The difficulty at this site is that it asks for two kinds of chemistry at once. The target, a DUF5830 family protein from unclassified Haladaptatus, presents acidic and basic side chains on its helices, with small nonpolar patches and polar loops close by. A binder has to pair the charges and still cover the patches. Everything said here about structure and binding is computed; none of it has been measured in a laboratory.

Target sequence: MPTRDTVELGVELLSKLELEELTLAEAIDRIETITTNPATTREILDIAEMRGVIERDGTLLRPQSGNYVKFESEVVTKEGEFTCRRCNAAITTGYFIKMQAGELGPFGSSCIRKVTGRD

Starting binder sequence: DIKKIKIAIKTLRKLTNAPKQLIIATKNFKKVSKSSKSSKKDIEKALDAVIHYINAVDLYLELFTLEVKDLN

Here is the predicted structure of the unmutated complex.
């Protein structure tokens, strides 16, 4: 069951991607770090397109915002025992993205770069 | 284009898995629906799982279809 917070978090993630374009598959992979519910995944994509956060052309998406994640101020680290939401690896340092709609994570250091589009 | 092919193969794996999960969810829903022990909530949860995997099949089928068109 999707919550409004989950949808808003997904739309905000798409607005902050540091990519000129990506494939629909690559966008879905990133959304799946937030939710595995396929109906919610569709809702995030639909709302993001409707609000002009992304433009879509077949399998290509182009983020429109240019308001990238600022790693120095919008990424926090926590020590503990975590499972990376992207790759499911056990990690001891969790990276979290603080966004208006909520917090996304934990990720390992390489995975947070991939999720945000920062190489 | 090797990258596009790799993306399509990844999507195909998800499309292979989702129907398998749908079959499992459907069998469970049938079993739960016939059991005198099942509450209304048990039946609703089992049905929600079926709907979840129908939606998953639908999503990955659409994605795969678009990815195949991109290869042409």
């Amino acid at each position: 069951m999707p919550t409004r917070d989950t949808v808003e978090l997904g739309v905000e993630l798409l607005s902050k991607l540091e990519l000129e374009e990506l494939t629909l598959a690559e966008a879905i992979d990133r959304i799946e770090t937030i939710t595995t519910n396929p109906a919610t995944t569709r809702e995030i994509l639909d709302i993001a397109e409707m609000r002009g956060v992304i433009e879509r052309d077949g399998t290509l998406l182009r983020p429109q915002s240019g308001n990238y994640v600022k790693f120095e101020s919008e990424v926090v680290t926590k020590e503990g025992e975590f499972t990376c939401r992207r790759c499911n690896a056990a990690i001891t340092t969790g990276y979290f993205i603080k966004m208006q709609a909520g917090e996304l994570g934990p990720f390992g250091s390489s995975c947070i770069r991939k999720v945000t589009g920062r190489d | 284009d090797i990258k596009k092919i790799k993306i399509a193969i990844k999507t195909l794996r998800k499309l292979t898995n989702a129907p398998k999960q749908l079959i499992i969810a459907t069998k469970n829903f049938k079993k739960v629906s016939k059991s005198s022990k099942s509450s209304k909530k048990d039946i609703e949860k089992a049905l929600d799982a079926v709907i979840h995997y129908i939606n998953a099949v639908d999503l990955y089928l659409e994605l795969f279809t678009l990815e195949v068109k991109d290869l042409n």

The starting binder is a 72-residue minibinder that meets the target with two helices. On helix 1, K3 pairs with the target's E26, and K14 pairs with D29 and E32. On helix 2, D58 and E62 both form salt bridges with the target's R42, and Y60 hydrogen-bonds to E32. Between these charges, H52, N55, A56 and L59 cover P38, with L59 also reaching T41, while L63 covers L24 and A25. Near the end of the helix, D70 hydrogen-bonds to T59.

## K14A + Y60R

The first candidate changes both binder residues that contact E32. K14, on helix 1, bridges D29 and E32; Y60, on helix 2, hydrogen-bonds to E32. Taken together, these mutations may well make the candidate bind the target far less tightly than the starting design, which remains the best design so far. No reliable placement on the target is predicted. Alanine carries no charge to offer the two acids, a probable part of the loss, although the share due to Y60R is unknown.

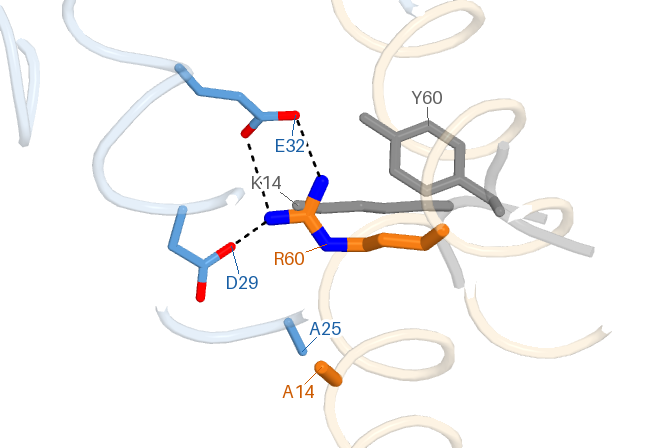
Close-up of Y60R and K14A with target residues A25, D29 and E32; old side chains are gray, new ones orange and the target blue. These views use one predicted model apiece and draw its polar contacts as dashes; only those that persist from model to model count as bonds in the text.

## D58W + L59D + L63S

All three mutations fall on helix 2. D58 pairs with the target's R42, L59 covers P38 and T41, and L63 covers L24 and A25. One would expect this candidate to bind the target much more weakly than the best design so far, which stands. The prediction gives no dependable interface. Tryptophan cannot replace aspartate's charge opposite R42, and L59D and L63S put polar groups where leucines met nonpolar surface; any of these could contribute.

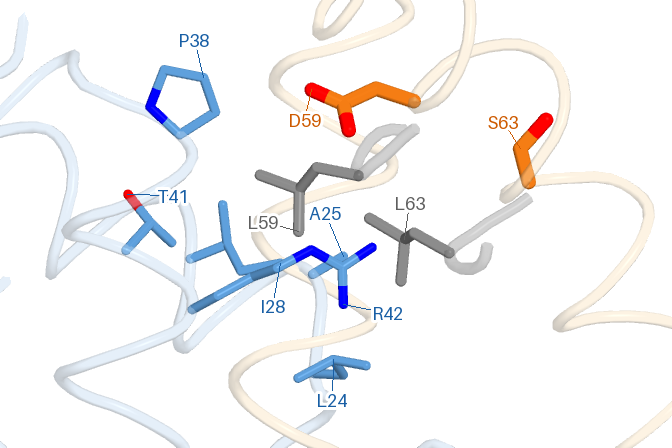
Close-up of L59D and L63S, laid onto the earlier design's pose, with target residues L24, A25, I28, P38, T41 and R42.

## H52N + L59Q + D70A

H52 lies against P38, L59 against P38 and T41, and D70 hydrogen-bonds to T59, so this candidate alters helix 2 at both ends and in the middle. The predicted grip on the target loosens severely, and the best design so far is unchanged. The modelled complex is too uncertain to read new contacts from. Alanine at 70 cannot make a side-chain hydrogen bond, which may matter, but the three effects are not separated.

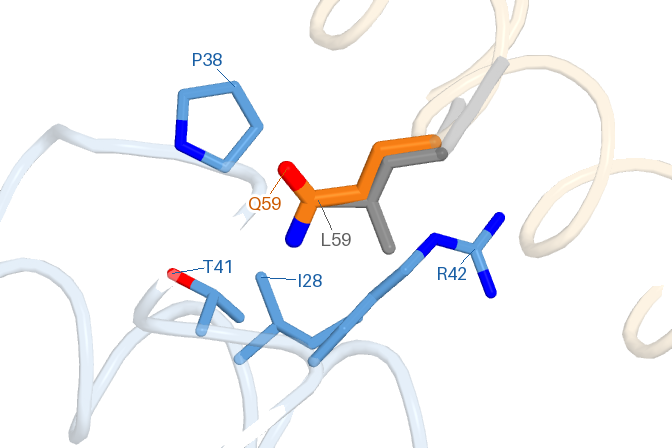
Close-up of L59Q, laid onto the earlier design's pose, with target residues I28, P38, T41 and R42.

## K14R + K45R + H52F

K14 bridges D29 and E32, K45 on helix 2 has no lasting contact with the target, and H52 covers P38. Predicted binding after these mutations is stronger, and all three carry forward. R14 keeps both salt bridges, and R45 still has no contact. F52 now covers T36 and N37 as well as P38, so its larger aromatic surface is a plausible source of the gain, though not an isolated one.

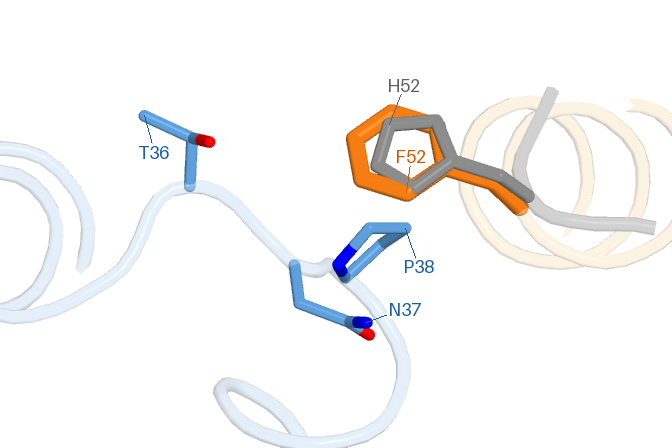
Close-up of H52F with target residues T36, N37 and P38.

## I7K + N55L

I7, on helix 1, rests against the target's T23. N55, on helix 2, touches P38 and A39. For this candidate, binding is predicted to deteriorate sharply versus the best design so far, which is kept. No trustworthy pose emerges. Lysine brings a charge to a spot that isoleucine filled with nonpolar bulk, a possible cause; the contacts do not show what N55L contributes.

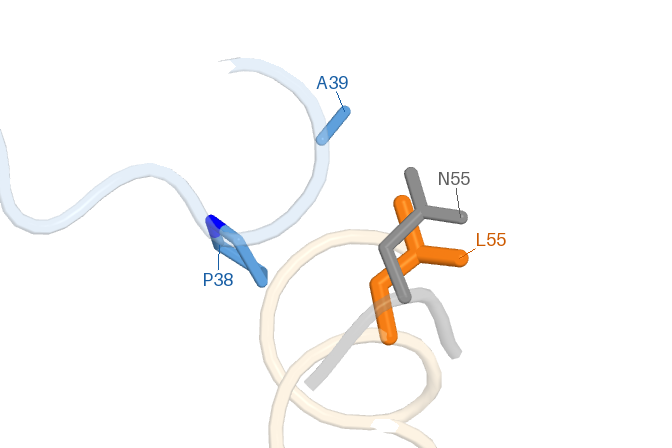
Close-up of N55L with target residues P38 and A39.

## R14Q + A56N + D58N + E67V

R14 bridges D29 and E32, A56 sits against P38, D58 pairs with R42, and E67 makes only light contact with A25 and T59. This candidate may well bind the target far less tightly than the best design so far, which does not change. Its placement cannot be predicted with confidence. R14Q and D58N each remove a charge that had an opposite partner, probably a cost, but four mutations are mixed here.

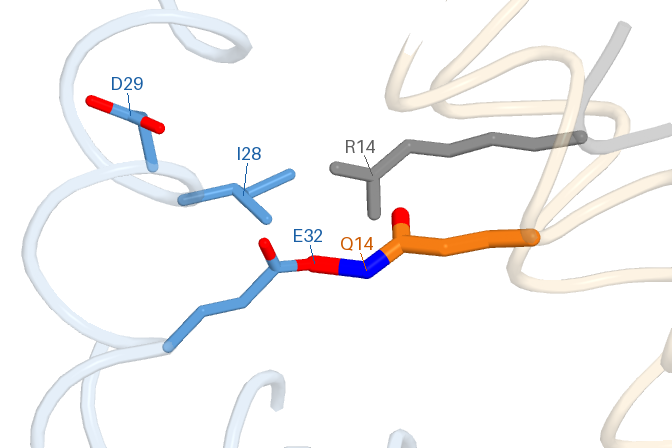
Close-up of R14Q with target residues I28, D29 and E32.

## L66T + E67N

These neighbors sit late in helix 2. L66 lightly touches L24, R56, G58 and T59; E67 does the same with A25 and T59. One would expect the candidate to bind the target much more weakly than the best design so far, which holds its place. The model finds no secure interface. Threonine is smaller and more polar than leucine, which may weaken this edge, yet such slight contacts do not fully explain so large a drop.

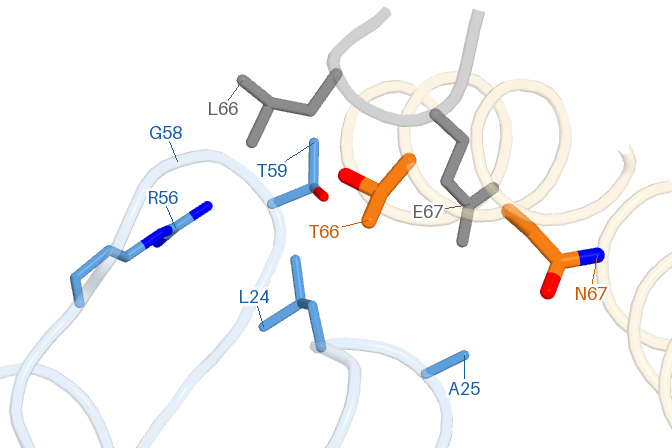
Close-up of L66T and E67N with target residues L24, A25, R56, G58 and T59.

## I7F + F52D + L59I

I7 rests on T23, F52 covers T36, N37 and P38, and L59 covers P38 and T41. The grip is predicted to loosen greatly, and the best design so far remains in use. No contacts can be assigned reliably. Aspartate replaces a broad aromatic surface with a small charged group, the most evident chemical mismatch, though I7F and L59I are not cleared of blame.

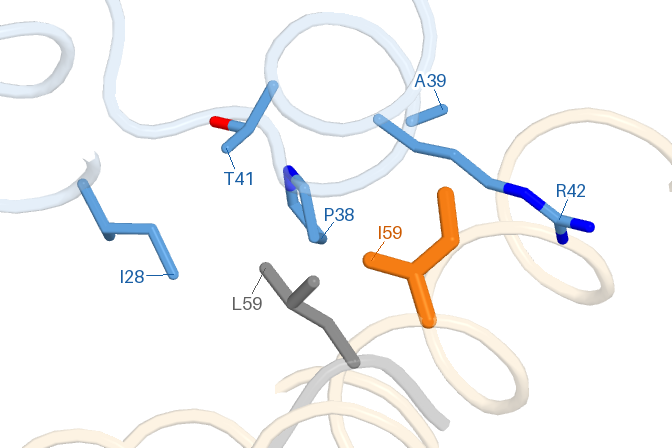
Close-up of L59I with target residues I28, P38, A39, T41 and R42.

## A56F + L59F + E62A + L63W

This candidate puts aromatic residues at three helix 2 positions: A56, against P38; L59, against P38 and T41; and L63, against L24 and A25. It also removes E62, which pairs with R42. Predicted binding is much weaker, so none of the four is kept. The pose is unresolved. The added bulk may not fit surfaces that smaller side chains cover, and alanine cannot pair with R42; the data do not divide the loss.

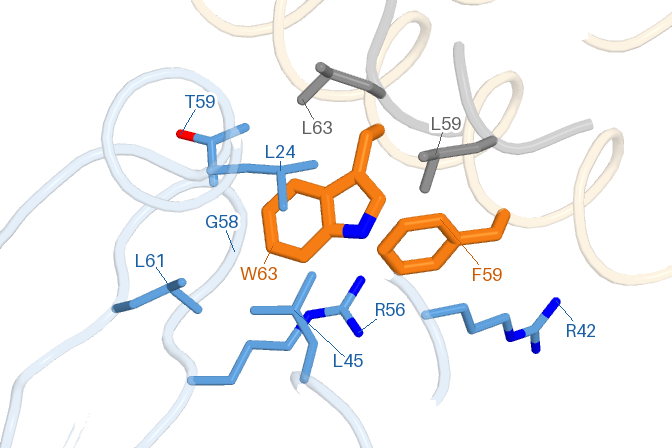
Close-up of L63W and L59F with target residues L24, R42, L45, R56, G58, T59 and L61.

## R14N + L66Y

R14 bridges D29 and E32 from helix 1, while L66 lightly touches L24, R56, G58 and T59 from helix 2. Versus the best design so far, which stays in place, binding is predicted to deteriorate heavily. Nothing definite can be said about the new contacts. Asparagine is uncharged and cannot form R14's salt bridges, a likely contributor; the effect of L66Y is not isolated.

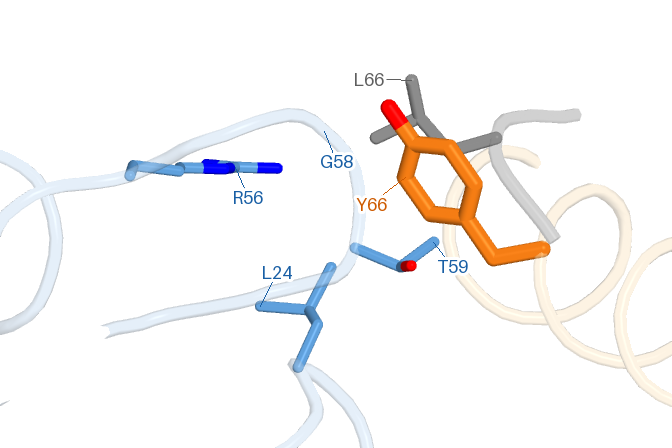
Close-up of L66Y with target residues L24, R56, G58 and T59.

## S36K + Y60F

S36 lies in the binder's loop without a lasting target contact. Y60 hydrogen-bonds to E32, and phenylalanine lacks the hydroxyl group needed to do so. The candidate may well bind the target more tightly than the best design so far, and both mutations carry forward. K36 still has no steady contact, and F60 only grazes E32. The listed contacts do not explain the gain, but they suggest that the hydrogen bond is dispensable.

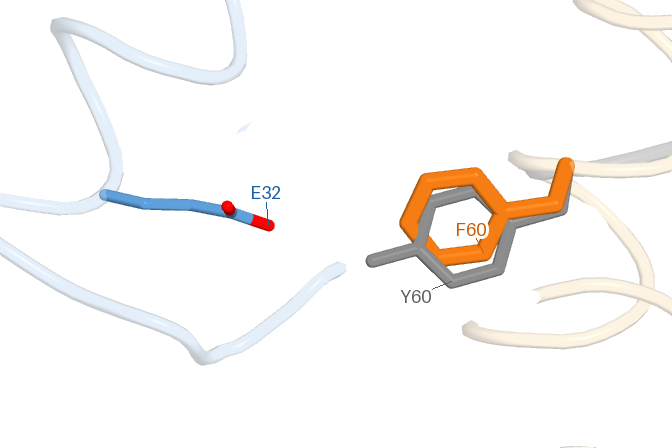
Close-up of Y60F with target residue E32.

## L59V + L63F

Both mutations exchange one nonpolar residue for another on helix 2. L59 covers P38 and T41; L63 covers L24 and A25. One would expect the candidate to bind the target much more weakly than the best design so far, which is retained. No firm pose is predicted. Since polarity is preserved, size or shape is the likelier problem: valine is smaller than leucine, and phenylalanine larger.

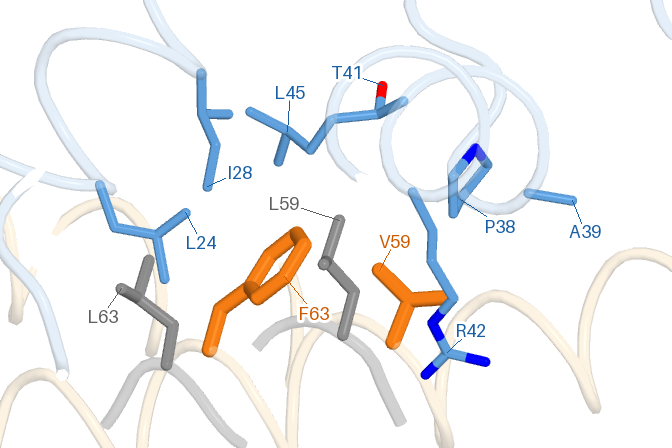
Close-up of L59V and L63F with target residues L24, I28, P38, A39, T41, R42 and L45.

## I7S + N55I + D70A

I7 rests on T23, N55 on P38, and D70 both touches and hydrogen-bonds to T59. The predicted grip on the target loosens markedly, leaving the best design so far as it was. The interface cannot be placed with any certainty. Serine gives up most of isoleucine's nonpolar surface and alanine gives up D70's hydrogen bond, so either may contribute, as may N55I.

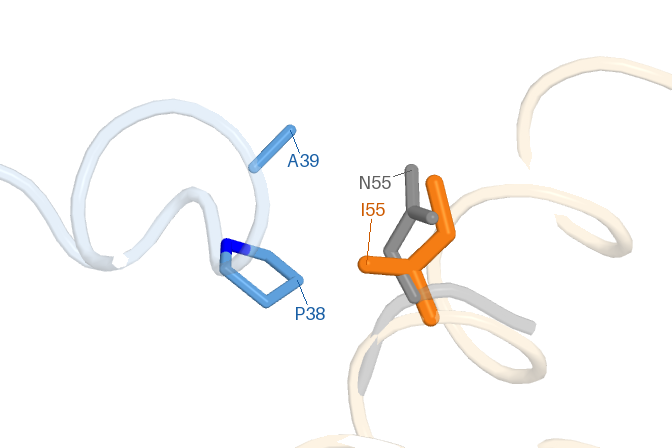
Close-up of N55I with target residues P38 and A39.

## T16I + Q21M + E44Q + E62D

T16 and Q21 on helix 1 and E44 on helix 2 have no lasting target contact. E62 pairs with R42, and aspartate is a shorter residue of the same charge. Predicted binding after these mutations is stronger, and all four carry forward. D62 keeps the salt bridge, while the other three positions remain without contacts. Retaining the charge fits the result, but the contacts do not reveal where the gain arises.

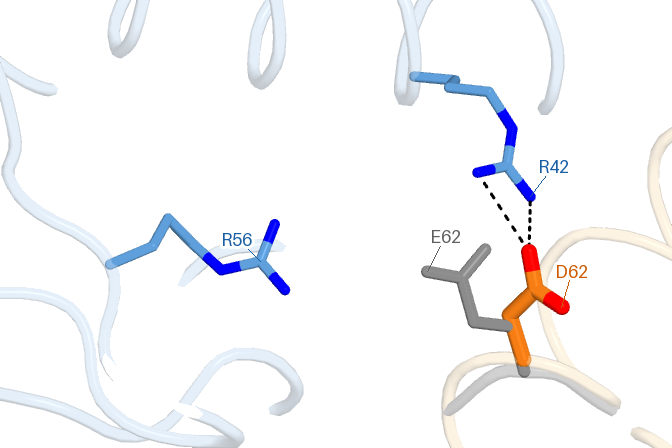
Close-up of E62D with target residues R42 and R56.

## K10R + I43T + F52Y

K10, on helix 1, pairs with D29; I43, on helix 2, has no steady contact; F52 covers T36, N37 and P38. Binding is predicted to hold about steady versus the best design so far, which is not replaced. R10 keeps the salt bridge. Y52 keeps its packing and adds hydrogen bonds to T36, including one to its backbone. Tyrosine's aromatic ring probably preserves the fit, with no visible benefit from the extra bonds.

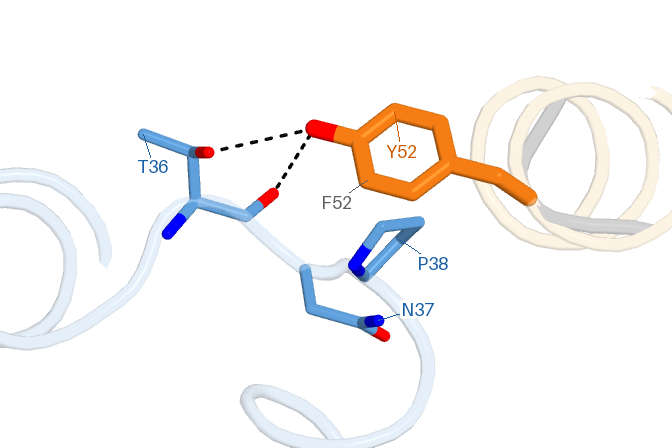
Close-up of F52Y with target residues T36, N37 and P38.

## K10N + I43V

K10 pairs with D29, and asparagine has no charge to do so; I43 has no steady contact. The candidate may well bind the target about as tightly as the best design so far, which stays. N10 makes no lasting contact, and neither does V43. The K10 salt bridge therefore seems to add little, unless I43V offsets its loss.

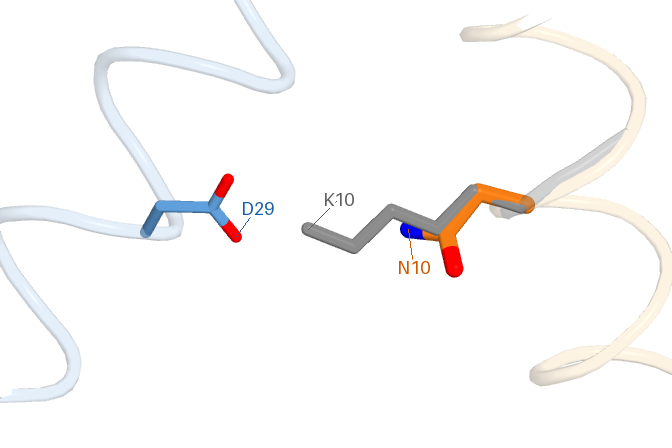
Close-up of K10N with target residue D29.

## R14K + F52W + D62E

In the best design so far, R14 pairs with E32, F52 covers T36, N37 and P38, and D62 pairs with R42. Each mutation keeps the general character of its residue. One would expect the candidate to bind the target more weakly, so the best design so far is kept. K14 bridges both D29 and E32, W52 touches the same three residues as F52, and E62 still pairs with R42. The contacts do not explain the loss.

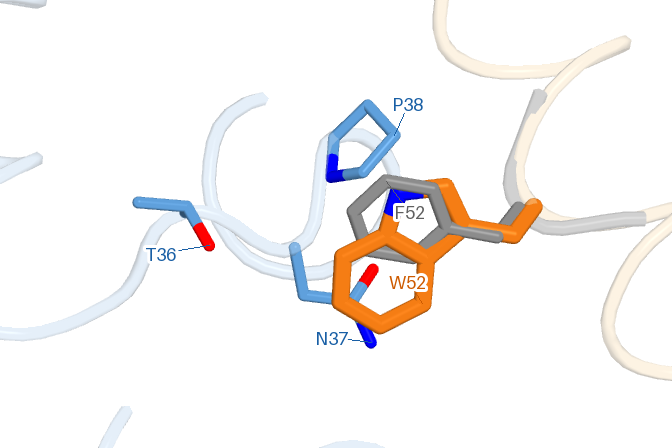
Close-up of F52W with target residues T36, N37 and P38.

## I7M + R14L + F52L + F60Y

I7 lightly touches T23 and A25, R14 pairs with E32, F52 covers T36, N37 and P38, and F60 grazes E32. The predicted grip loosens drastically, and the best design so far is unaltered. No credible binding pose results. Leucine at 14 cannot pair with E32, a probable cost, and F52L also removes an aromatic ring; their shares are unknown.

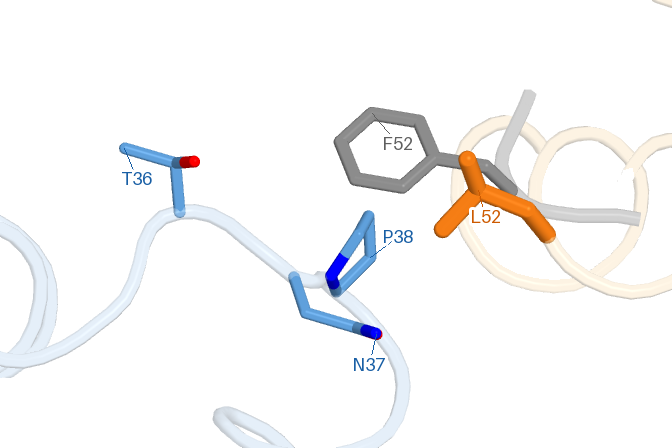
Close-up of F52L with target residues T36, N37 and P38.

## F52L + A56R + D62L + L63E

F52 covers T36, N37 and P38; A56 sits on P38; D62 pairs with R42; L63 covers L24 and A25. Predicted binding is far weaker, and the best design so far stands. The arrangement on the target is left undetermined. D62L removes the negative charge facing R42 while L63E places one against a nonpolar patch, so mismatched chemistry is a reasonable inference for the set.

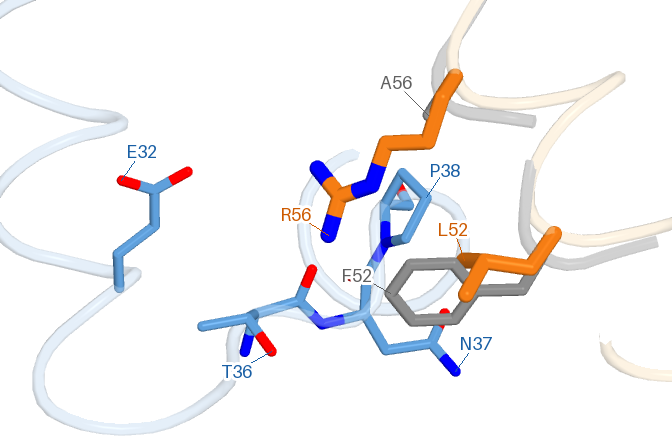
Close-up of F52L and A56R, laid onto the earlier design's pose, with target residues E32, T36, N37 and P38.

## The overall best design

The overall best is the design carrying K14R, T16I, Q21M, S36K, E44Q, K45R, H52F, Y60F and E62D. It is predicted to bind far more tightly than the starting design.

Final binder sequence: DIKKIKIAIKTLRRLINAPKMLIIATKNFKKVSKSKKSSKKDIQRALDAVIFYINAVDLFLDLFTLEVKDLN

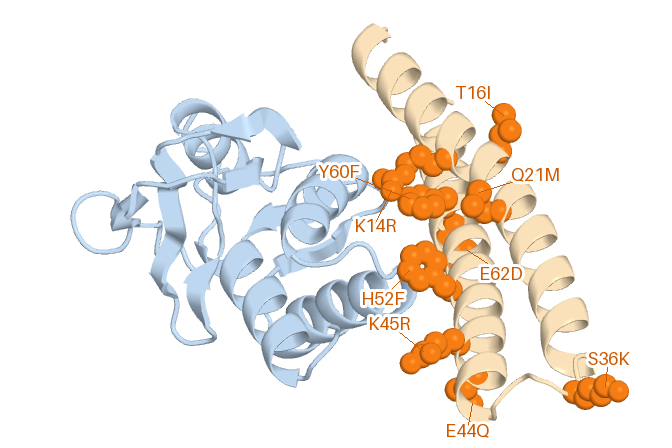
The whole final complex, with the target pale blue, the binder pale orange and the side chains that differ from the start shown as orange spheres.

## What this target wants from a binder

The predictions favor a positive residue at binder position 14, facing D29 and E32: every uncharged replacement falls in a much weaker candidate. Arginine is the safer choice, since lysine there appears in a weaker one, though with other mutations. Negative residues at 58 and 62 suit the target's R42, and aspartate serves at both.

Position 52 favors an aromatic residue over T36, N37 and P38. Phenylalanine and tyrosine look comparable, tryptophan is doubtful, and leucine, asparagine and aspartate appear only in much weaker candidates. Leucine is the best-supported choice at 59 and 63; polar, charged, smaller and bulkier replacements all coincide with large losses. The same caution covers I7, N55, A56, L66 and D70, where no replacement tried is in a successful candidate.

Position 10 seems tolerant, and position 60 does not need its hydrogen bond. What to avoid, then, is losing charge opposite D29, E32 or R42, or putting charge against the nonpolar patches. Because every candidate combines mutations, these remain patterns rather than isolated effects.